The target was methyltransferase-like protein 27.

Target sequence: MFQGSLEDALVLDVACGTGLVAQELQAKGFRHVHGLDGSQGMLEHARHKGLYEDLKLCLLGQEALPAPEGCYDATVIVGALSEGQVPSGVIPQLLLVTKPGGYVCLTTRNNTSNLRYKTELQRLLDELEQQGLWEKVGMQEVEKWERATSEEESGQDSEYISGVIYLYRRK

Starting nanobody, numbered sequentially along the chain: EVQLVESGGGLVQPGGSLTLSCAASGFTFSTALMAWYRQAPGKKRELVAFISSSGYTNYMDSVKGRFTISRDNAKNSVYLQMNSLRAEDTAVYYCAALDFTRSTISWGQGTLVTVSS

Predicted complex (target, then binder):
Amino acid sequence: MFQGSLEDALVLDVACGTGLVAQELQAKGFRHVHGLDGSQGMLEHARHKGLYEDLKLCLLGQEALPAPEGCYDATVIVGALSEGQVPSGVIPQLLLVTKPGGYVCLTTRNNTSNLRYKTELQRLLDELEQQGLWEKVGMQEVEKWERATSEEESGQDSEYISGVIYLYRRK
Amino acid sequence: EVQLVESGGGLVQPGGSLTLSCAASGFTFSTALMAWYRQAPGKKRELVAFISSSGYTNYMDSVKGRFTISRDNAKNSVYLQMNSLRAEDTAVYYCAALDFTRSTISWGQGTLVTVSS
Repeated sequence: MFQGSLEDALVLDVACGTGLVAQELQAKGFRHVHGLDGSQGMLEHARHKGLYEDLKLCLLGQEALPAPEGCYDATVIVGALSEGQVPSGVIPQLLLVTKPGGYVCLTTRNNTSNLRYKTELQRLLDELEQQGLWEKVGMQEVEKWERATSEEESGQDSEYISGVIYLYRRK
Repeated sequence: EVQLVESGGGLVQPGGSLTLSCAASGFTFSTALMAWYRQAPGKKRELVAFISSSGYTNYMDSVKGRFTISRDNAKNSVYLQMNSLRAEDTAVYYCAALDFTRSTISWGQGTLVTVSS
């Protein structure tokens, strides 16, 4: 999917948590990863993994991203675009910090409590595409995305929650 | 040079209304995504609403149904109509422009809204 060497690509891991995505990125050959998360405690755990060149605190979907515009070859946000987590309003800023010709990879969940969020997310993704700001270049449904994340969310659902991965190219 | 000048802030009672305005210059307004942010004392700046170049709008949950963002491309202006104001809406409100052709974000100096009895 990327043009050029994976080892040279600069990637922003948005809502990076404890750094699990950076582990997968490094295993795939990405060497230059920056991370953003709204939790100082999560960032301390991510820092201990030693996989990030830069880590910054940011209240995602609220404050301006502490990242240069047009800077990243790829921006990824995994497992965070859902009801009660990162607001979908963050998406224009993710696009703004990604180079023209670069990629934005994002995921969301298909569970019942997330349907309203997912609907609003899809409307925004489509609106930005209709304006010519990016184009969808991939979509993958995942039937067993994750188990219910917590006791608060798992009251009626003992099965895995399905999800979707979207890949966009900034124009 | 890019300029964003907010106006319309002031003191208002709970349940009242205000209209904020932002006059823009120095960039191609009609293609920019325009936004309002706010910053309450001791808190970080938060996104309130944005409006795309085509008129698509997005709002933070706490203001949905009470606030309306709009734009007038002929006047290079963006507005925030704030109704049913609450004490927690007290903040400095900032206009922002996201210019995707230049990959830039620009900020105004802010206008203070105080909701108090």

Binding was never measured; all structures and outcomes described here are computed predictions.

## Design 1: S103→T

Predicted affinity for the target improved after S103→T in the binder's CDR3 loop. Serine had hydrogen-bonded to target R170. Threonine kept that bond and also packed against target E69 and R170, while binder I105 gained a backbone hydrogen bond to E69. The added methyl group probably supplied contact surface without sacrificing the hydroxyl. This design became the baseline, the best so far and the one on which further changes were made.

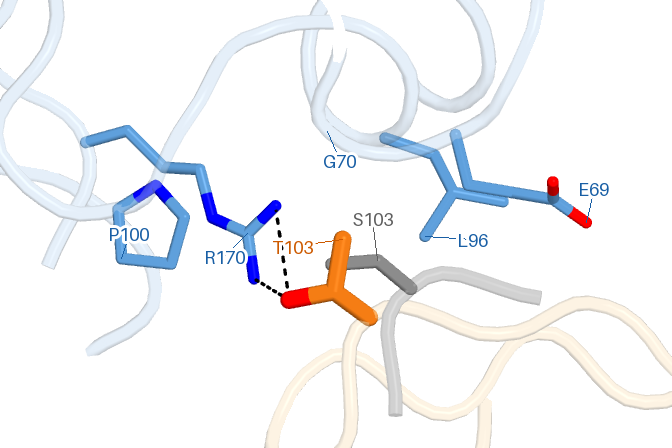
S103→T near target E69, L96 and R170, with the old side chain gray, the new one orange and target residues blue. Each close-up shows one of several predicted models, with close polar atoms joined by dashes; the text counts only contacts that most of the models share.

## Design 2: Y56→K and I105→Y

The variant with Y56→K in CDR2 and I105→Y in CDR3 was predicted to be a far worse binder than the baseline. Binder Y56 had lain against target R123, L124 and E127, and I105 against target E69. The variant could not be placed reliably, so its contacts were unknown, and neither change could be blamed alone. Both were dropped.

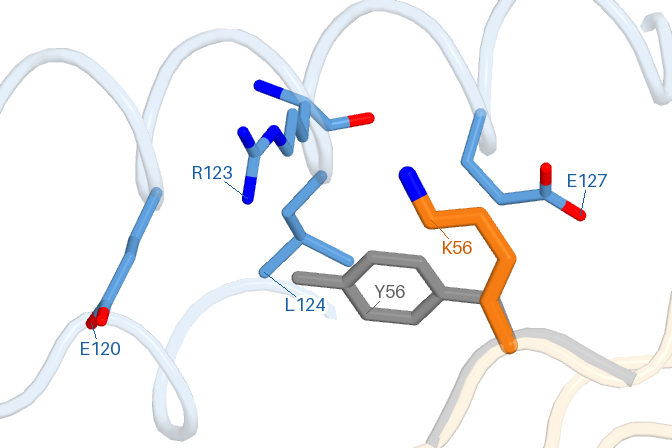
Y56→K overlaid on the baseline pose, near target E120, R123, L124 and E127.

## Design 3: L98→V

With L98→V in CDR3, modelled binding was much looser than in the baseline. Leucine had touched both P92 and L96 on a target helix, whereas the shorter valine reached only L96. Binder I105 picked up contact with L96, but backbone hydrogen bonds to target A64 and E69 disappeared. Leucine's reach seemed to help seat the wider interface, and it was retained.

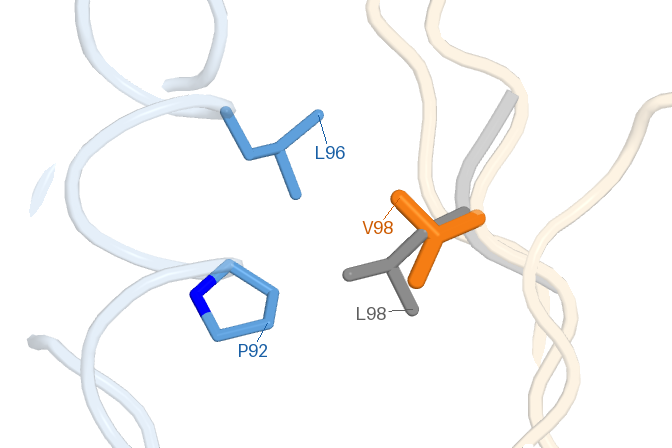
L98→V beside target P92 and L96.

## Design 4: Y56→R

Carrying Y56→R alone, the binder was expected to be far weaker than the baseline. No dependable pose emerged to show what replaced the tyrosine's contacts with target R123, L124 and E127. Although arginine could in principle pair with E127, a flat ring probably suited the leucine and the hydrocarbon stems of its charged neighbours better. Tyrosine stayed.

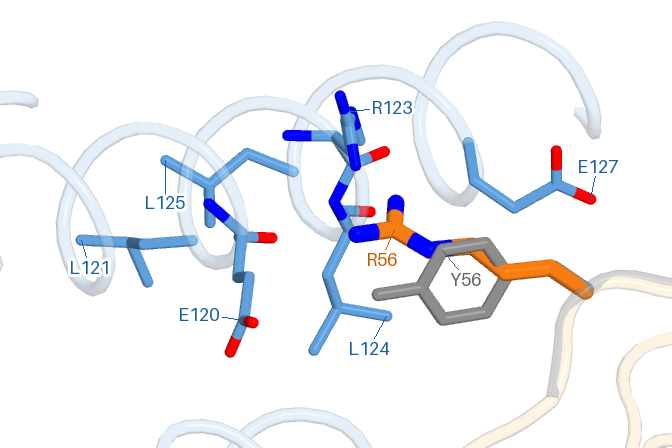
Y56→R overlaid on the baseline pose, near target R123, L124 and E127.

## Design 5: S54→K and F100→L

As for S54→K in CDR2 with F100→L in CDR3, the design ended up binding far worse in the prediction. Binder S54 had hydrogen-bonded to target E127, and F100 had nestled among target P92, L95, L96 and L133. Leucine may have filled that hydrophobic patch less well, but the new placement was uncertain and the lysine could also have been responsible. Neither change was kept.

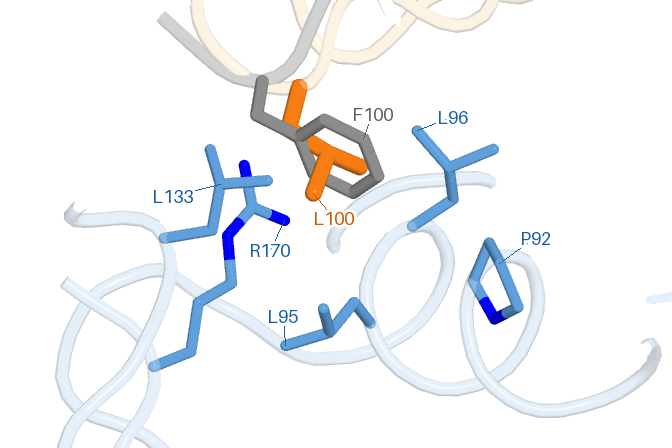
F100→L among target P92, L95, L96, L133 and R170.

## Design 6: S54→G and L98→Y

In the variant with S54→G and L98→Y, computed recognition of the target was much poorer than in the baseline. The binder shifted: G54 made no steady contact, and Y98 lay against target A67 and P68 instead of P92 and L96. Framework hydrogen bonds to target Q93 and A64 were lost too. Tyrosine may have been too bulky for the leucine's site, although the changes were not separated. The baseline stood.

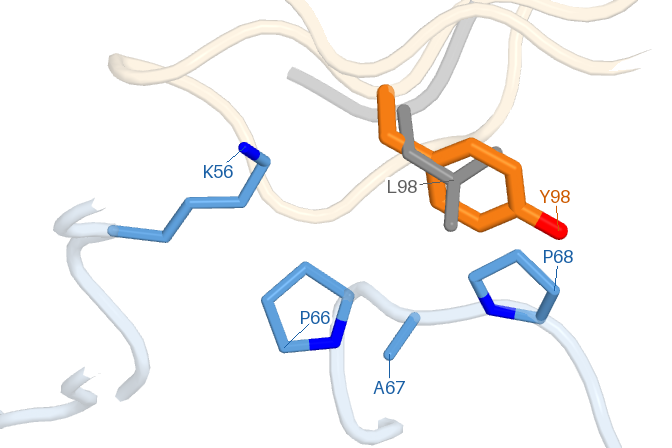
L98→Y with the two binders overlaid, near target K56, P66, A67 and P68.

## Design 7: T103→A and I105→L

Predicted affinity after T103→A and I105→L was sharply reduced. Alanine, lacking a hydroxyl, lost the hydrogen bond to target R170 and only grazed the surrounding surface. Binder L105 kept the backbone bond to target E69 but no longer packed against it. The framework gained some packing while losing a backbone bond to target A64. The missing threonine contacts were a plausible cause, and the pair was discarded.

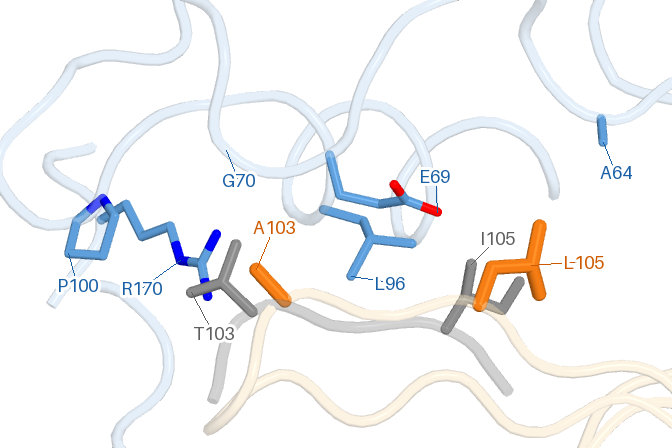
T103→A and I105→L near target A64, E69, L96 and R170.

## Design 8: N58→S and F100→L

The variant combining N58→S in CDR2 with F100→L was modelled as a far worse binder than the baseline, and was set aside. Its position on the target was unresolved. Binder N58 had only brushed target S88 and G89, whereas F100 had extensive hydrophobic contacts. A second loss involving F100→L cast suspicion on removing the ring, without isolating that change.

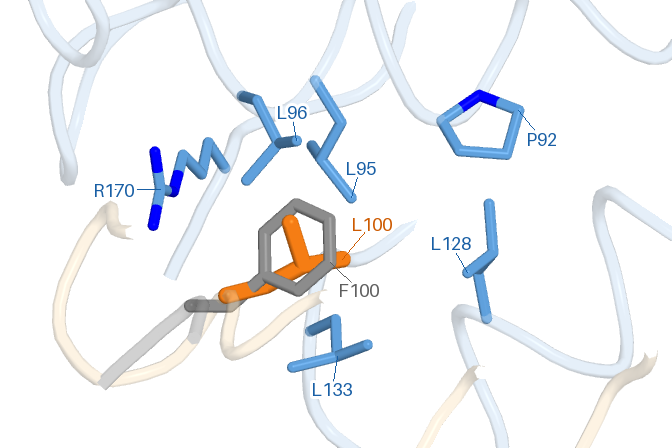
F100→L near target P92, L95, L96, L128 and L133.

## Design 9: S53→A and S54→G

With S53→A and S54→G in CDR2, binding was predicted to be tighter than in the baseline. Binder positions 52 and 53 both lost hydrogen bonds to target Q131, while G54 bonded to target E127 through its backbone, replacing the serine's bond. Binder Y56 gained a hydrogen bond to the backbone of target E120, and I105 gained contact with target L96. Glycine's flexibility may have let the loop settle more comfortably against the helix. Both changes entered the baseline, their separate contributions unknown.

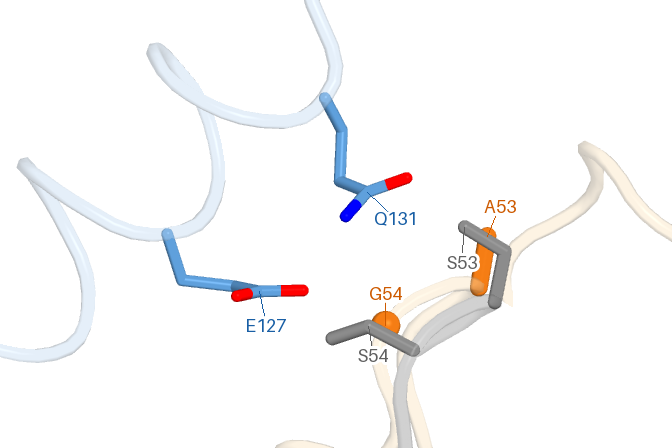
S53→A and S54→G beside target E127 and Q131.

## Design 10: S52→K and N58→T

Carrying S52→K and N58→T in CDR2, the binder was expected to be much weaker than the new baseline. The small S52 had both touched and hydrogen-bonded to target E127, while N58 had made little contact. A long lysine might have crowded that site despite its complementary charge, but there was no trustworthy pose to confirm this. Neither change was adopted.

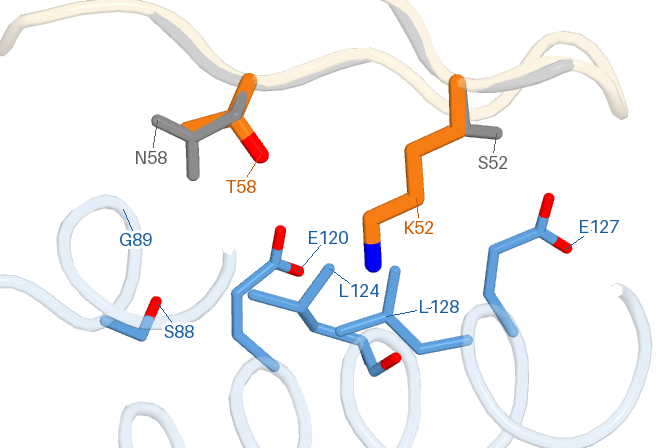
S52→K and N58→T overlaid on the baseline pose, near target S88, G89, L124 and E127.

## Design 11: N58→H and F100→S

As for N58→H with F100→S, computed binding ended up far worse, and the baseline was unchanged. Again the binder found no well-defined position. A small polar serine would be a poor substitute for phenylalanine against target L95, L96 and L133, although a contribution from the histidine could not be excluded.

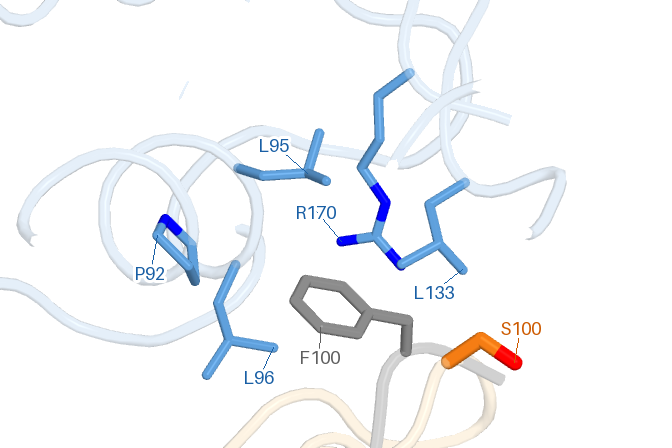
F100→S overlaid on the baseline pose, among target P92, L95, L96 and L133.

## Design 12: Y56→I and T103→S

In the variant with Y56→I and T103→S, predicted recognition was poorer than in the baseline. Isoleucine touched only target E127, giving up the tyrosine's contacts with E120, R123 and L124. Serine kept the hydrogen bond to target R170 but lost the threonine's packing, and binder I105 lost its backbone bond to target E69. New contacts with target Q62 and S88 apparently did not compensate, and both changes were dropped.

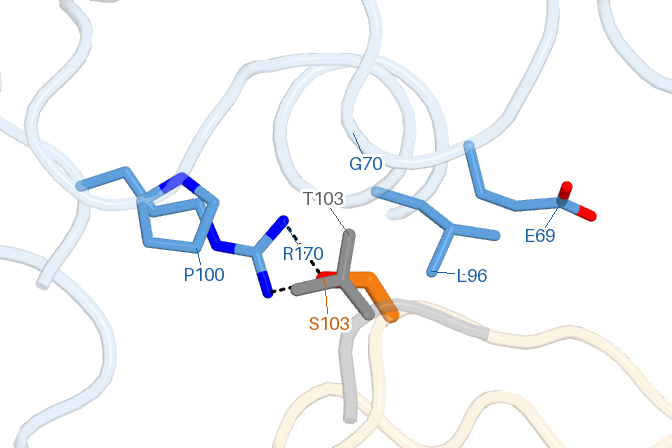
T103→S near target E69, G70, L96 and R170.

## Design 13: N58→Y and I105→Q

Modelled affinity after N58→Y and I105→Q improved. Where asparagine had scarcely reached the target, tyrosine packed against its S88, G89 and E120 and hydrogen-bonded to the G89 backbone. Glutamine preserved the backbone bond to target E69 and the contact with L96, and added a hydrogen bond to target Q93. Binder framework residue K64 also formed a salt bridge with E120. Either change could have contributed, since each side chain combined packing with a new polar contact, and both joined the baseline.

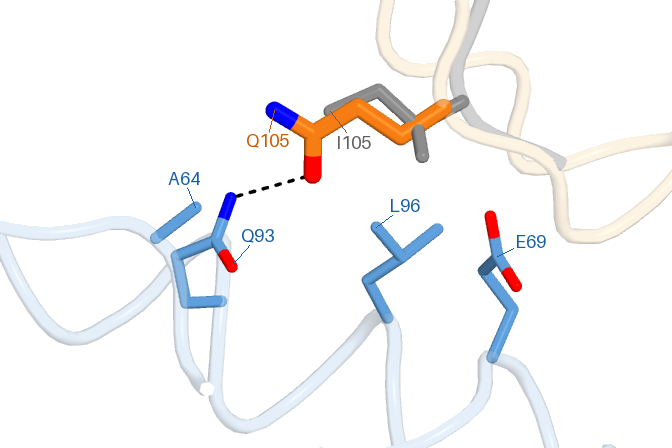
I105→Q near target A64, E69, Q93 and L96.

## Design 14: S52→R and T103→Q

The variant with S52→R and T103→Q was predicted to be a far worse binder than the baseline. It adopted a different pose. Position 52 left target E127 for a salt bridge with target D54, close to the like charge of target K56, and position 103 moved from target E69 and R170 to E63 and A64. One or both longer side chains probably fitted the original site poorly. Neither was kept.

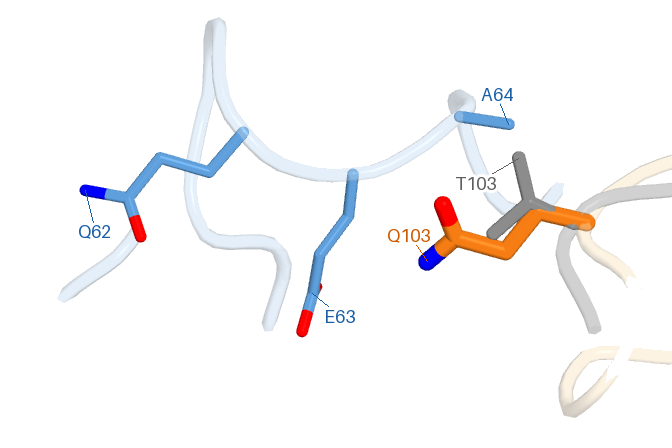
T103→Q with the two binders overlaid, near target Q62, E63 and A64.

## Design 15: Q105→L

With Q105→L, expected binding was about on par with the baseline. Leucine kept the backbone bond to target E69 and packed against that residue, but gave up the contacts with target Q93 and L96. Binder Y37 hydrogen-bonded to Q93 instead, perhaps offsetting the loss. The glutamine's amide thus appeared dispensable, though Q105 stayed in the baseline.

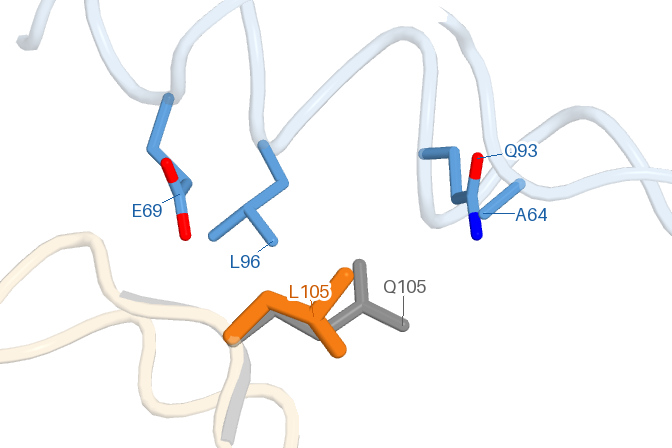
Q105→L near target A64, E69, Q93 and L96.

## Design 16: L33→D

Carrying L33→D in CDR1, the binder was predicted to be far weaker than the baseline. Leucine had rested against target P92, and the aspartate variant could not be positioned with confidence. Placing a carboxylate against a nonpolar proline ring would probably strip it of water without offering a bonding partner. Leucine was retained.

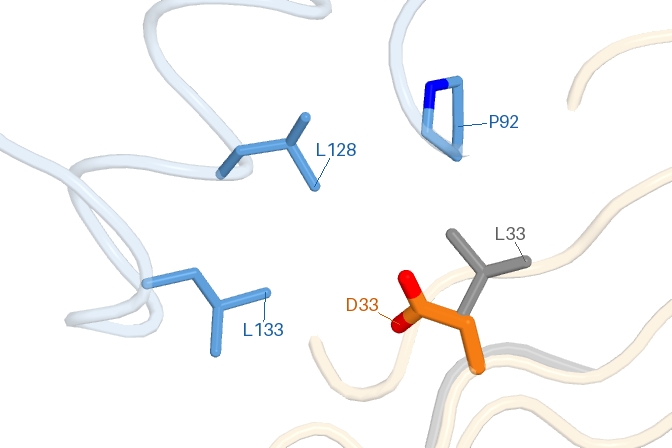
L33→D overlaid on the baseline pose, near target P92, L128 and L133.

## Design 17: Y56→R and Y58→N

As for Y56→R with Y58→N, modelled binding ended up much worse. Arginine formed a salt bridge with target E127 and a hydrogen bond to Q130, but lost the packing against R123 and L124. Asparagine gave up the contacts with target S88, G89 and E120, and binder K64 lost its salt bridge. The new polar contacts seemed a poor exchange for two aromatic rings, and both tyrosines stayed.

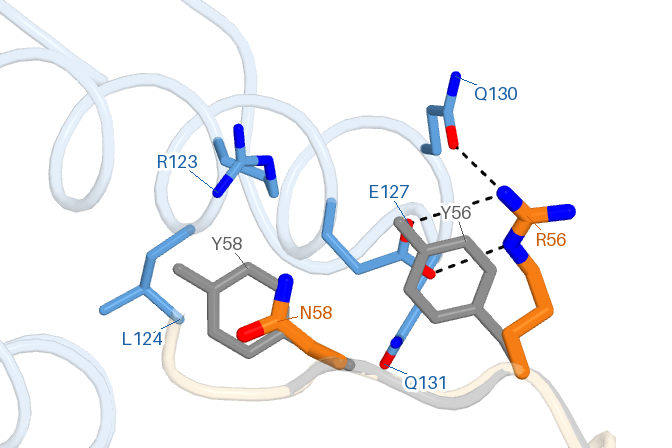
Y56→R and Y58→N with the two binders overlaid, near target R123, L124, E127 and Q130.

## Design 18: L33→M and Y58→N

In the variant with L33→M and Y58→N, predicted recognition was far poorer than in the baseline. Methionine still packed against target P92, but asparagine only skimmed target S88 and G89, and the salt bridge from binder K64 to target E120 vanished again. This pointed to the loss of Y58, without clearing the methionine. The pair was rejected.

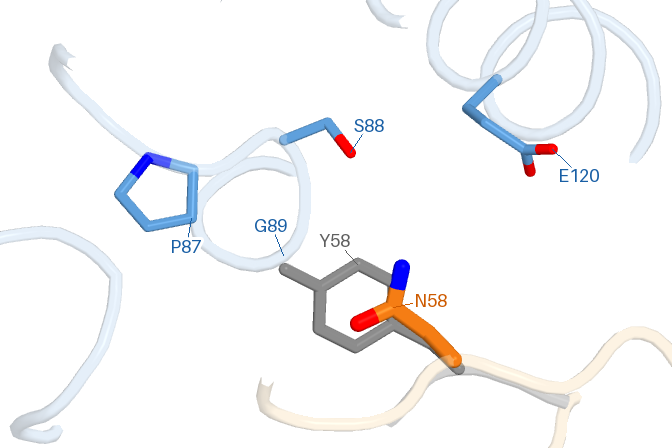
Y58→N near target P87, S88, G89 and E120.

## What the predictions favored

Design 13 was the best overall, carrying S53→A, S54→G, N58→Y, S103→T and I105→Q. It was predicted to bind far better than the starting nanobody, with a confidently modelled interface.

Final sequence: EVQLVESGGGLVQPGGSLTLSCAASGFTFSTALMAWYRQAPGKKRELVAFISAGGYTYYMDSVKGRFTISRDNAKNSVYLQMNSLRAEDTAVYYCAALDFTRTTQSWGQGTLVTVSS

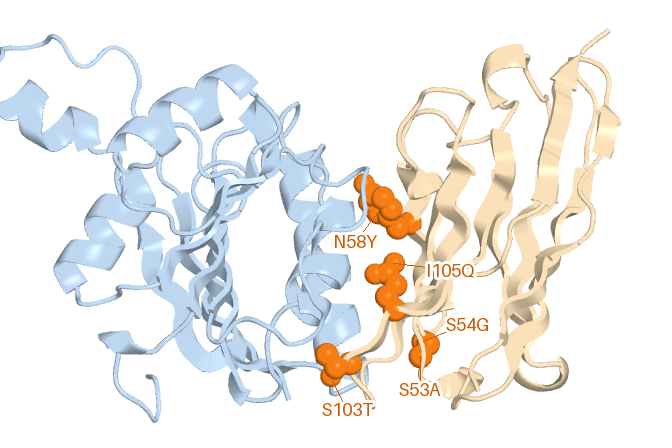
The whole final complex, with the target pale blue, the binder pale orange and side chains that differ from the start as orange spheres.

The predictions favored hydrophobic binder residues over the target patch formed by P92, L95, L96 and L133: leucines at 33 and 98, and phenylalanine at 100, although F100 was never changed alone. Beside these, they favored tyrosines at binder positions 56 and 58, covering target S88, G89 and the helix from E120 to E127. Binder F50 also packed there but was not varied.

Small residues suited the CDR2 turn at target E127, with serine at 52 and the alanine and glycine pair at 53 and 54. At binder position 103, threonine offered target R170 both a hydroxyl and packing. Position 105 accepted glutamine or leucine, each keeping the backbone bond to target E69.

The changes to avoid, on these predictions, were aspartate at 33, the shorter valine at 98 and arginine at 56, along with combinations that removed an interface aromatic ring or put a long basic side chain at 52.